The target is a STAS/SEC14 domain-containing protein from Cytophagales.

Target sequence: MKNDKSEFMEVVFHKTSKTLELIWLEKTLRLSDRLFRQELKKQTQWVKEHHPTNILIDATQFVFPIAPPTQTWINDQIHCAFTKAGIGKIGILKSIEFISQLSIEQTIEANTQPGLKLKIFEARQTAFDWLMA

Starting nanobody binder, numbered sequentially along the chain: QVQLQESGGGLVEAGGSLRLSCLGSGLFSRILVMGWFRQAPGKEREFVASIPLSGDITNYADSVKGRFTISRDNAKNTVYLQMSSLKPEDTAVYYCAGELSKTDDVWGQGTQVTVSS

In silico complex, binder last:
């Protein structure tokens, strides 16, 4: 359904690998913290719709520094929801913007969901190989 | 643009073997994961096997483990499904699928496999 799209992300579900591919767009320059949290809530709805076991986040064009309170919120609300929905692995393609990438790394380091593995990659094929492992 | 075409289906006796092929046209090297699915009459399409482009980590449905083997020849733009010890329950239309980055999955049109008792 076309309403699976957002202004800030594209989504593709891959049936063979059971991977939900989430692609951040250049418009992330226009994000606020409120809009960013809304986008992450959309991700949880797409997970409920498609029932993936894996997520690939293409953050290569993601330009938004995630503040520490939002990093905590992600762990408590978003990663928790993913774990409850059966997500085991999240691969993340590295952002080209240093501050945004550092904030992604901090968010990953803050994860407390023991059944959820998160890993950063530079190459899409390497990420898919890891997701399929 | 990638297109997939299955071949090798047919009628075979129970206990027999068949080899299915999935030929890719276009940019086959852009396909990150290849898979086989099957659909029996009146049932939903179900996963059979998968293989990634650059790895050899294969996955199989429990119902086919030990009997089916997926393999890939990138030089020929082809994925194979070697089916052995076939059972009447394996009767279905077999589809190959390809996963590309940022694009909906690509599917072949299917090839019929019929296993007689």
């Amino acid at each position: 359904m076309k309403n699976d799209k957002s202004e800030f992300m594209e989504v593709v579900f891959h049936k063979t690998s059971k991977t939900l591919e989430l692609i951040w767009l250049e418009k992330t320059l226009r994000l606020s913290d409120r809009l960013f949290r809304q986008e992450l809530k959309k991700q949880t709805q797409w997970v409920k719709e498609h029932h993936p076991t894996n997520i690939l986040i293409d953050a290569t064009q993601f330009v938004f520094p995630i503040a520490p309170p939002t990093q905590t919120w992600i762990n408590d609300q978003i990663h928790c929801a993913f774990t409850k929905a059966g997500i085991g692995k999240i691969g993340i393609l590295k952002s080209i913007e240093f501050i945004s990438q550092l904030s992604i790394e901090q968010t990953i380091e803050a994860n407390t969901q023991p059944g959820l593995k998160l890993k950063i990659f530079e190459a899409r094929q390497t990420a898919f190989d890891w997701l399929m492992a | 643009q990638v297109q997939l075409q299955e071949s090798g289906g047919g009628l075979v006796e129970a206990g027999g073997s068949l080899r299915l092929s999935c030929l890719g046209s276009g940019l086959f090297s852009r396909i990150l994961v290849m898979g086989w699915f099957r659909q029996a009459p009146g049932k939903e399409r179900e996963f059979v096997a998968s293989i990634p482009l650059s790895g050899d980590i294969t996955n199989y449905a429990d119902s086919v483990k030990g009997r089916f083997t997926i393999s890939r020849d990138n030089a020929k733009n082809t994925v194979y499904l070697q089916m052995s010890s076939l059972k009447p329950e394996d009767t279905a239309v077999y589809y190959c699928a390809g996963e590309l980055s940022k694009t909906d999955d690509v599917w072949g049109q299917g090839t019929q496999v019929t296993v007689s008792s």

All structures and changes in binding described here come from computer prediction, with none measured in the lab.

Q: Is the binder's Pro52His variant predicted to bind worse than the starting design?

A: Yes, far worse. Pro52, in CDR2, only grazes Asp129 on a target helix, and with histidine there the complex cannot be modelled reliably. The bulky ring may not fit so near the helix.

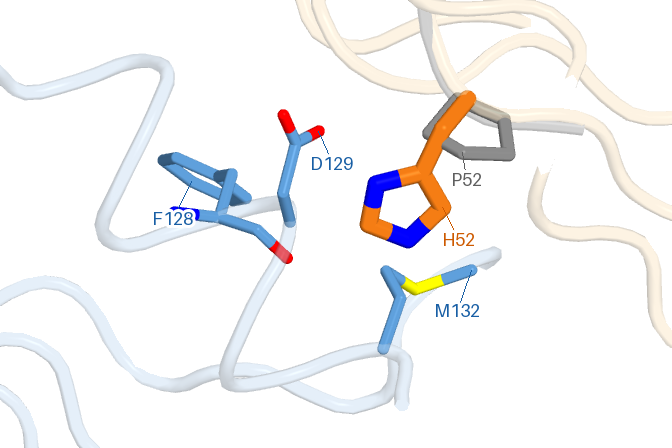
Pro52His is overlaid on the earlier design's pose near target Phe128, Asp129 and Met132, with the old side chain gray, the new one orange and target residues blue. These views use one predicted model apiece and draw its polar contacts as dashes; the text goes by what most predictions agree on, which may be fewer bonds.

Q: Is Leu32Met, in the binder's CDR1, expected to enhance or reduce affinity?

A: It is expected to do neither. Both side chains rest against the target's Arg124, Gln125 and Phe128, so either hydrophobic residue seems to serve. Met32 adds a backbone hydrogen bond to Gln125, while binder Leu53 loses touch with that residue.

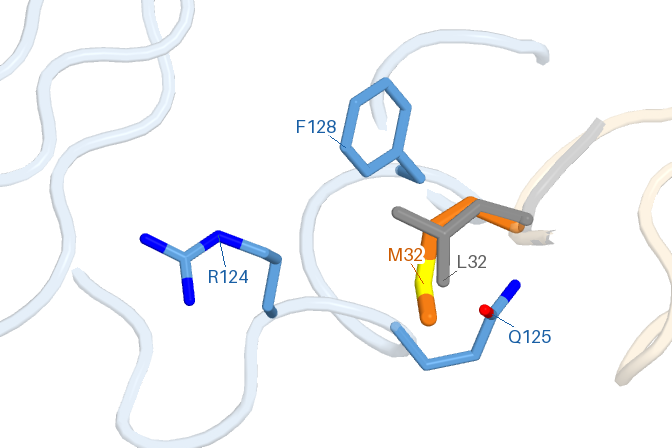
Leu32Met is shown with target Arg124, Gln125 and Phe128.

Q: Does Ser101Pro, in the binder's CDR3, leave the target more firmly bound in the model?

A: Yes, more firmly, and this becomes the best design so far. Serine hydrogen-bonds to the target's Glu21 and Arg124, whereas proline keeps only the packing against Arg124. Binder Leu53 also loses contact with target Gln125. These losses do not explain the gain, but proline may stiffen the loop in a useful shape.

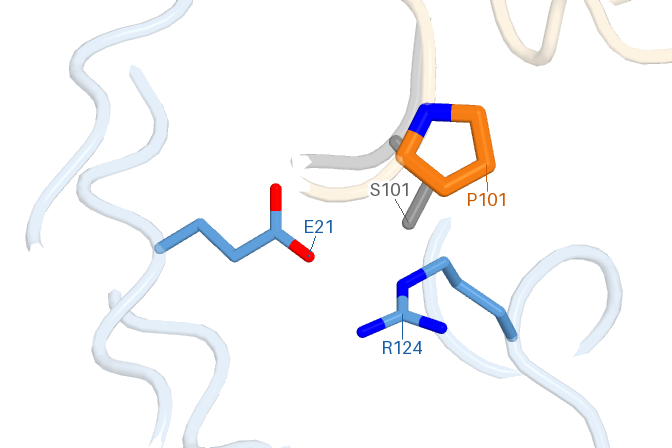
Ser101Pro is shown with target Glu21 and Arg124.

Q: Could Asp105Leu, in the binder's CDR3, weaken the interaction?

A: Yes, it is predicted to weaken it greatly. Asp105 hydrogen-bonds to the target's His14 and the backbone of Lys15. Leucine's side chain can form neither bond, which may be why no dependable binding arrangement emerges.

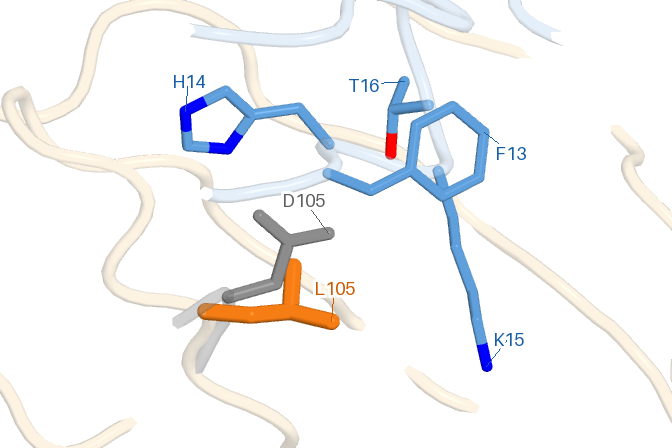
Asp105Leu is overlaid on the earlier design's pose near target His14 and Lys15.

Q: How does Gly55Phe, in the binder's CDR2, compare in predicted affinity with the best design so far?

A: It falls far short. Glycine only brushes the target's Asp129, while phenylalanine presses against it. Meanwhile, binder Leu32 loses its packing and backbone hydrogen bond with target Gln125, and binder Val33 parts from target Met132. The large ring may push the binder out of place along the helix.

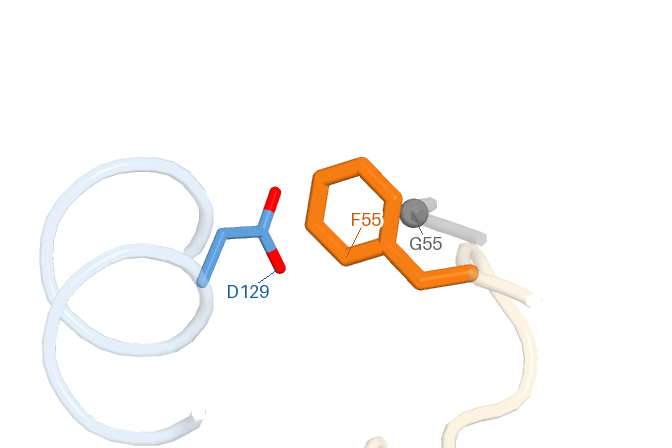
Gly55Phe is shown with target Asp129.

Q: Will the target be bound less tightly after Glu99Asp in the binder's CDR3?

A: No, the prediction is about equally tight, so Glu99 stays. Glutamate lies against the target's His14, Thr16 and Ser17, hydrogen-bonding to the last two. Aspartate no longer packs against Ser17 but still bonds to both, and binder Val33 and Asp105 gain contact with Ser17 and His14, respectively. Either acid seems to suit this loop.

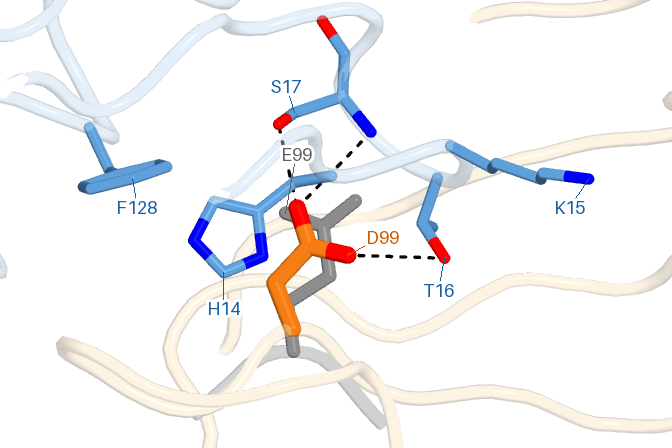
Glu99Asp is shown with target His14, Thr16 and Ser17.

Q: Is Leu53Gly, in the binder's CDR2, predicted to bind worse than the best design so far?

A: No, it is predicted to bind better and is carried forward alongside Ser101Pro. Leu53 has no consistent contact, and glycine only skims the target's Gln125 and Asp129. Binder Val33 now meets target Phe128 and binder Asp105 packs against target His14, although binder Ser54 loses a hydrogen bond to Gln125. Removing an idle side chain may let the loops settle more snugly.

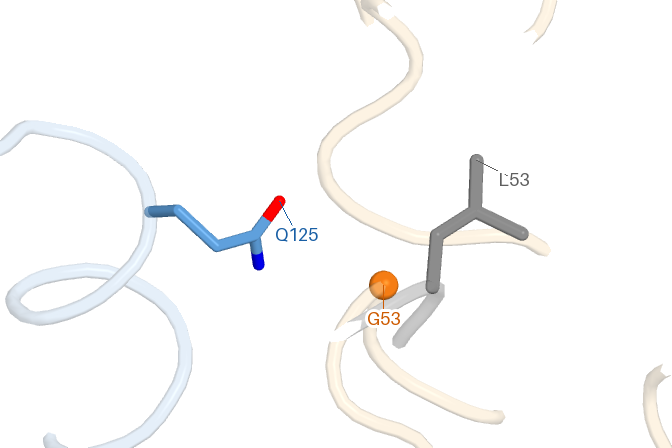
Leu53Gly is shown with target Gln125.

Q: With Gly53 in place, is the binder's Glu99Asp expected to enhance or reduce affinity?

A: It is expected to do neither, and is not kept. Aspartate preserves the hydrogen bonding to the target's Thr16 and Ser17. Binder Val33 again picks up the packing against Ser17 that the shorter acid gives up.

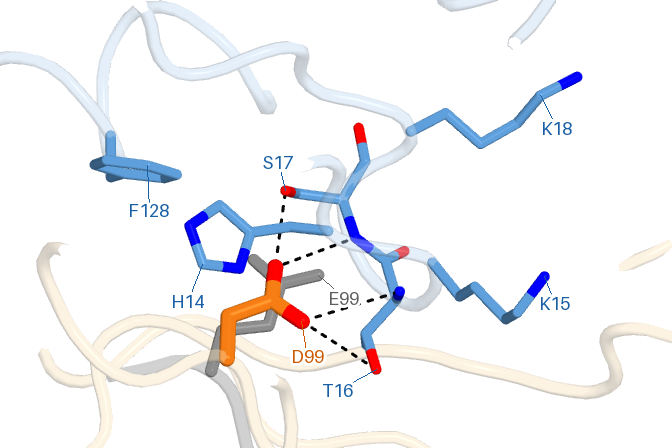
Glu99Asp, in the Gly53 design, is shown with target His14, Thr16 and Ser17.

Q: Does the binder's Glu99Tyr leave the target more firmly bound in the model?

A: No, far less firmly. Glutamate's hydrogen bonds to the target's Thr16 and Ser17 give way to a complex that cannot be modelled with confidence. Since aspartate is tolerated, the site probably favors a compact carboxylate over a large, uncharged ring.

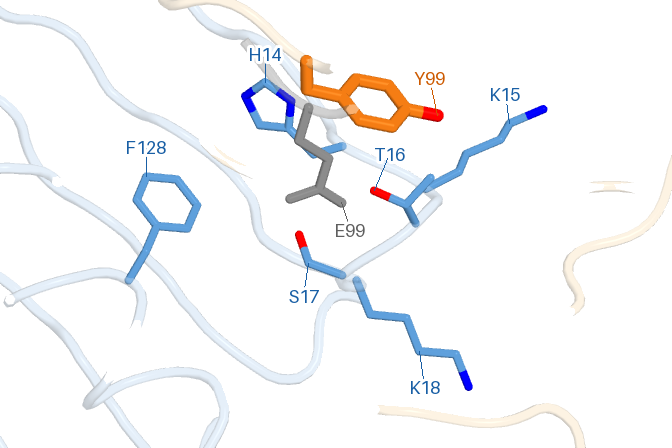
Glu99Tyr is shown with target His14, Thr16 and Ser17.

Q: Could the binder's Pro52Lys weaken the interaction?

A: Yes, it is predicted to weaken it sharply. Proline sits lightly by the target's Gln125, Asp129 and Met132, while lysine packs against Met132 and hydrogen-bonds to the Asp129 backbone. However, binder Leu32 and Ser54 lose their hydrogen bonds to Gln125 and Asp129, respectively, and binder Val33 leaves target Phe128. Like histidine, lysine may be too large here.

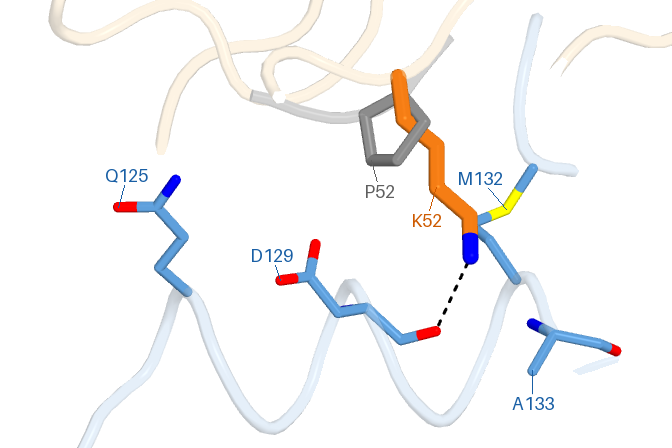
Pro52Lys is shown with target Gln125, Asp129 and Met132.

Q: How does Val33Leu, in the binder's CDR1, compare in predicted affinity with the best design so far?

A: It falls far below it. Valine nestles against the target's Thr16, Phe128 and Met132, whereas leucine trades Met132 for Ser17. Binder Leu32 also loses its hold on target Gln125, and binder Ser54 its hydrogen bond to target Asp129. The space between the target's loop and helix appears too tight for the longer side chain.

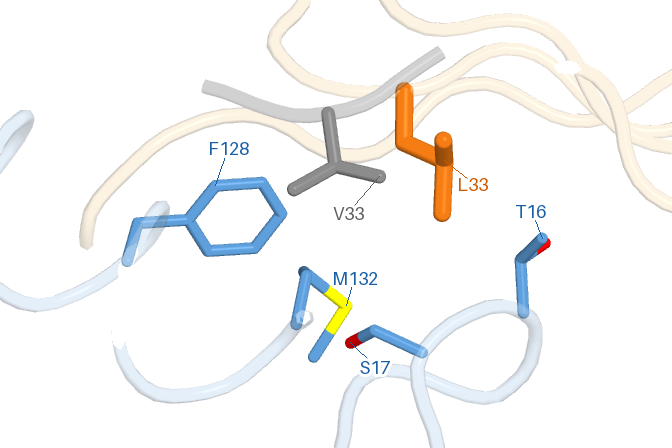
Val33Leu is shown with target Thr16, Ser17, Phe128 and Met132.

Q: Will the target be bound less tightly after Asp104Glu in the binder's CDR3?

A: No, modelled binding is about the same, and Asp104 stays. Both acids only graze Val12 on a target strand, so the extra length seems to matter little at this edge of the interface.

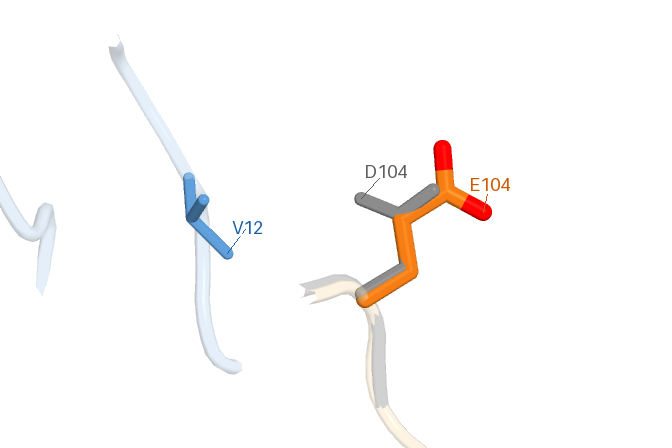
Asp104Glu is shown with target Val12.

Q: Is the binder's Pro52Thr variant predicted to bind worse than the best design so far?

A: No, it is predicted to bind better and joins Ser101Pro and Leu53Gly. Where proline makes only glancing contact, threonine hydrogen-bonds to the target's Asp129 and packs against Asp129 and Met132. Binder Ile57 also gains contact with Asp129. Threonine seems to supply a hydrogen-bond donor without the bulk of histidine or lysine.

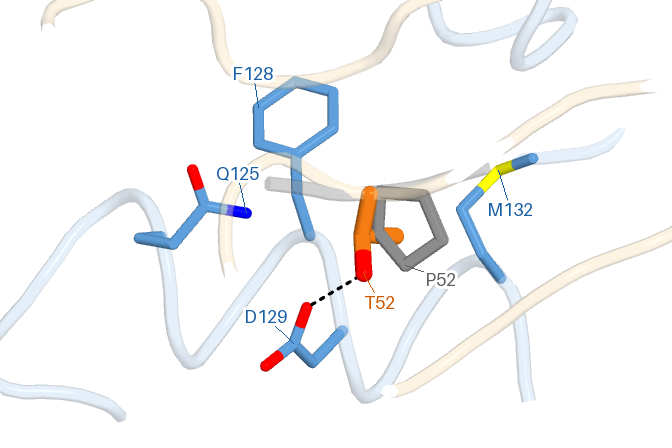
Pro52Thr is shown with target Asp129 and Met132.

Q: With Thr52 in place, is the binder's Glu99Asp expected to enhance or reduce affinity?

A: Once again it is expected to do neither, so glutamate remains. Both acids hydrogen-bond to the target's Thr16 and Ser17. Binder Leu100 gains a backbone hydrogen bond to target His14, with no clear benefit.

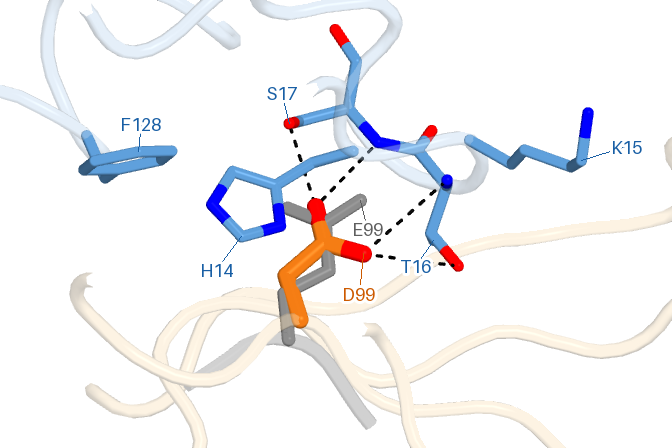
Glu99Asp, in the Thr52 design, is shown with target His14, Thr16 and Ser17.

Q: Does the binder's Asp105Thr leave the target more firmly bound in the model?

A: No, far less firmly. Aspartate hydrogen-bonds to the target's His14 and Lys15 backbone, while threonine scarcely reaches Lys15. Binder Glu99 gains hydrogen bonds to target Lys15 and Thr16 but stops packing against Ser17, and binder Val33 and Trp107 lose contact with Met132 and Lys15, respectively. Given the leucine result, this site probably needs the carboxylate, and a hydroxyl is not enough.

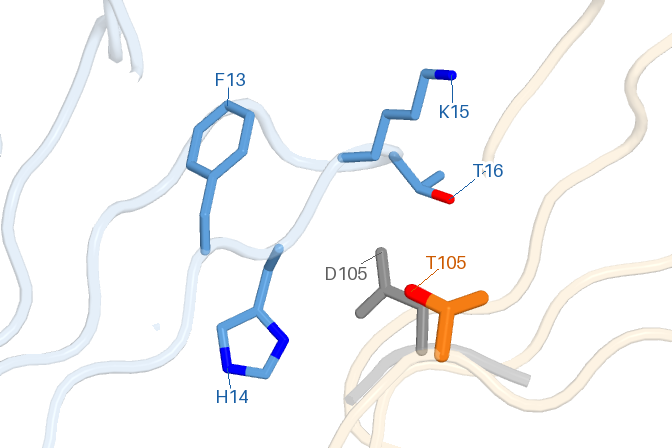
Asp105Thr is shown with target His14 and Lys15.

Q: Could Thr103Glu, in the binder's CDR3, weaken the interaction?

A: That is unlikely, as predicted binding stays similar, and the mutation is not kept. Both residues only brush the target's Val12 and His14, so the added charge seems to have little to act on.

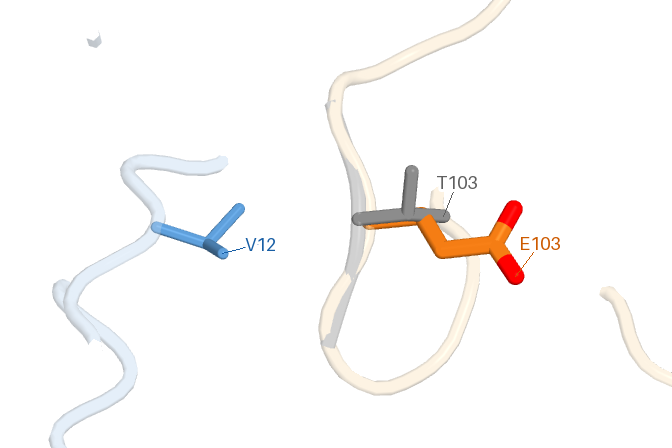
Thr103Glu is shown with target Val12.

The best design overall combines Pro52Thr, Leu53Gly and Ser101Pro. It is predicted to bind far better than the starting nanobody, and its interface is modelled with confidence.

Final sequence: QVQLQESGGGLVEAGGSLRLSCLGSGLFSRILVMGWFRQAPGKEREFVASITGSGDITNYADSVKGRFTISRDNAKNTVYLQMSSLKPEDTAVYYCAGELPKTDDVWGQGTQVTVSS

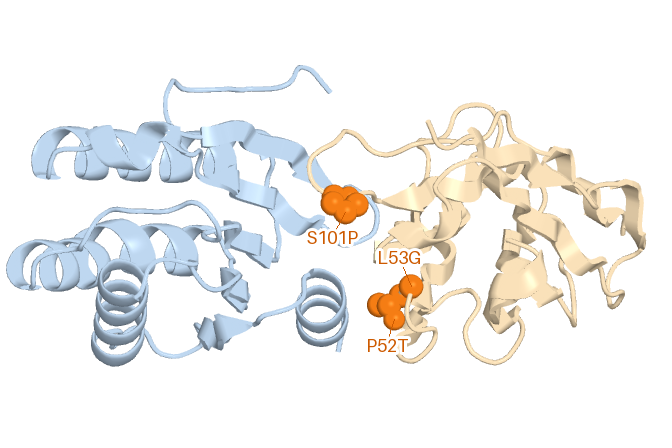
The final complex is shown with the target pale blue, the binder pale orange and the side chains that differ from the start as orange spheres.

Along the target's His14 to Ser17 stretch, the predictions favor acidic hydrogen-bond acceptors on the binder: aspartate at 105, and glutamate or aspartate at 99. The binder's framework residues Phe37 and Trp107 pack against the same stretch, and its Lys102 forms a salt bridge with target Asp58, although none of these three is tested by mutation.

Along the target helix from Arg124 to Met132, the predictions favor closely fitting side chains of modest size. The binder does best with leucine or methionine at 32, valine at 33, glycine at 53 and 55, and proline at 101 against Arg124. Threonine at 52 joins binder Ser54 in hydrogen-bonding to target Asp129. Binder positions 103 and 104 lie at the margin and accept glutamate with little effect.

The predictions disfavor replacing the binder's acids with tyrosine at 99 or with leucine or threonine at 105. They also disfavor added bulk beside the helix: histidine or lysine at 52, phenylalanine at 55 and even leucine at 33. A larger side chain there can make a new contact while its neighbors lose theirs.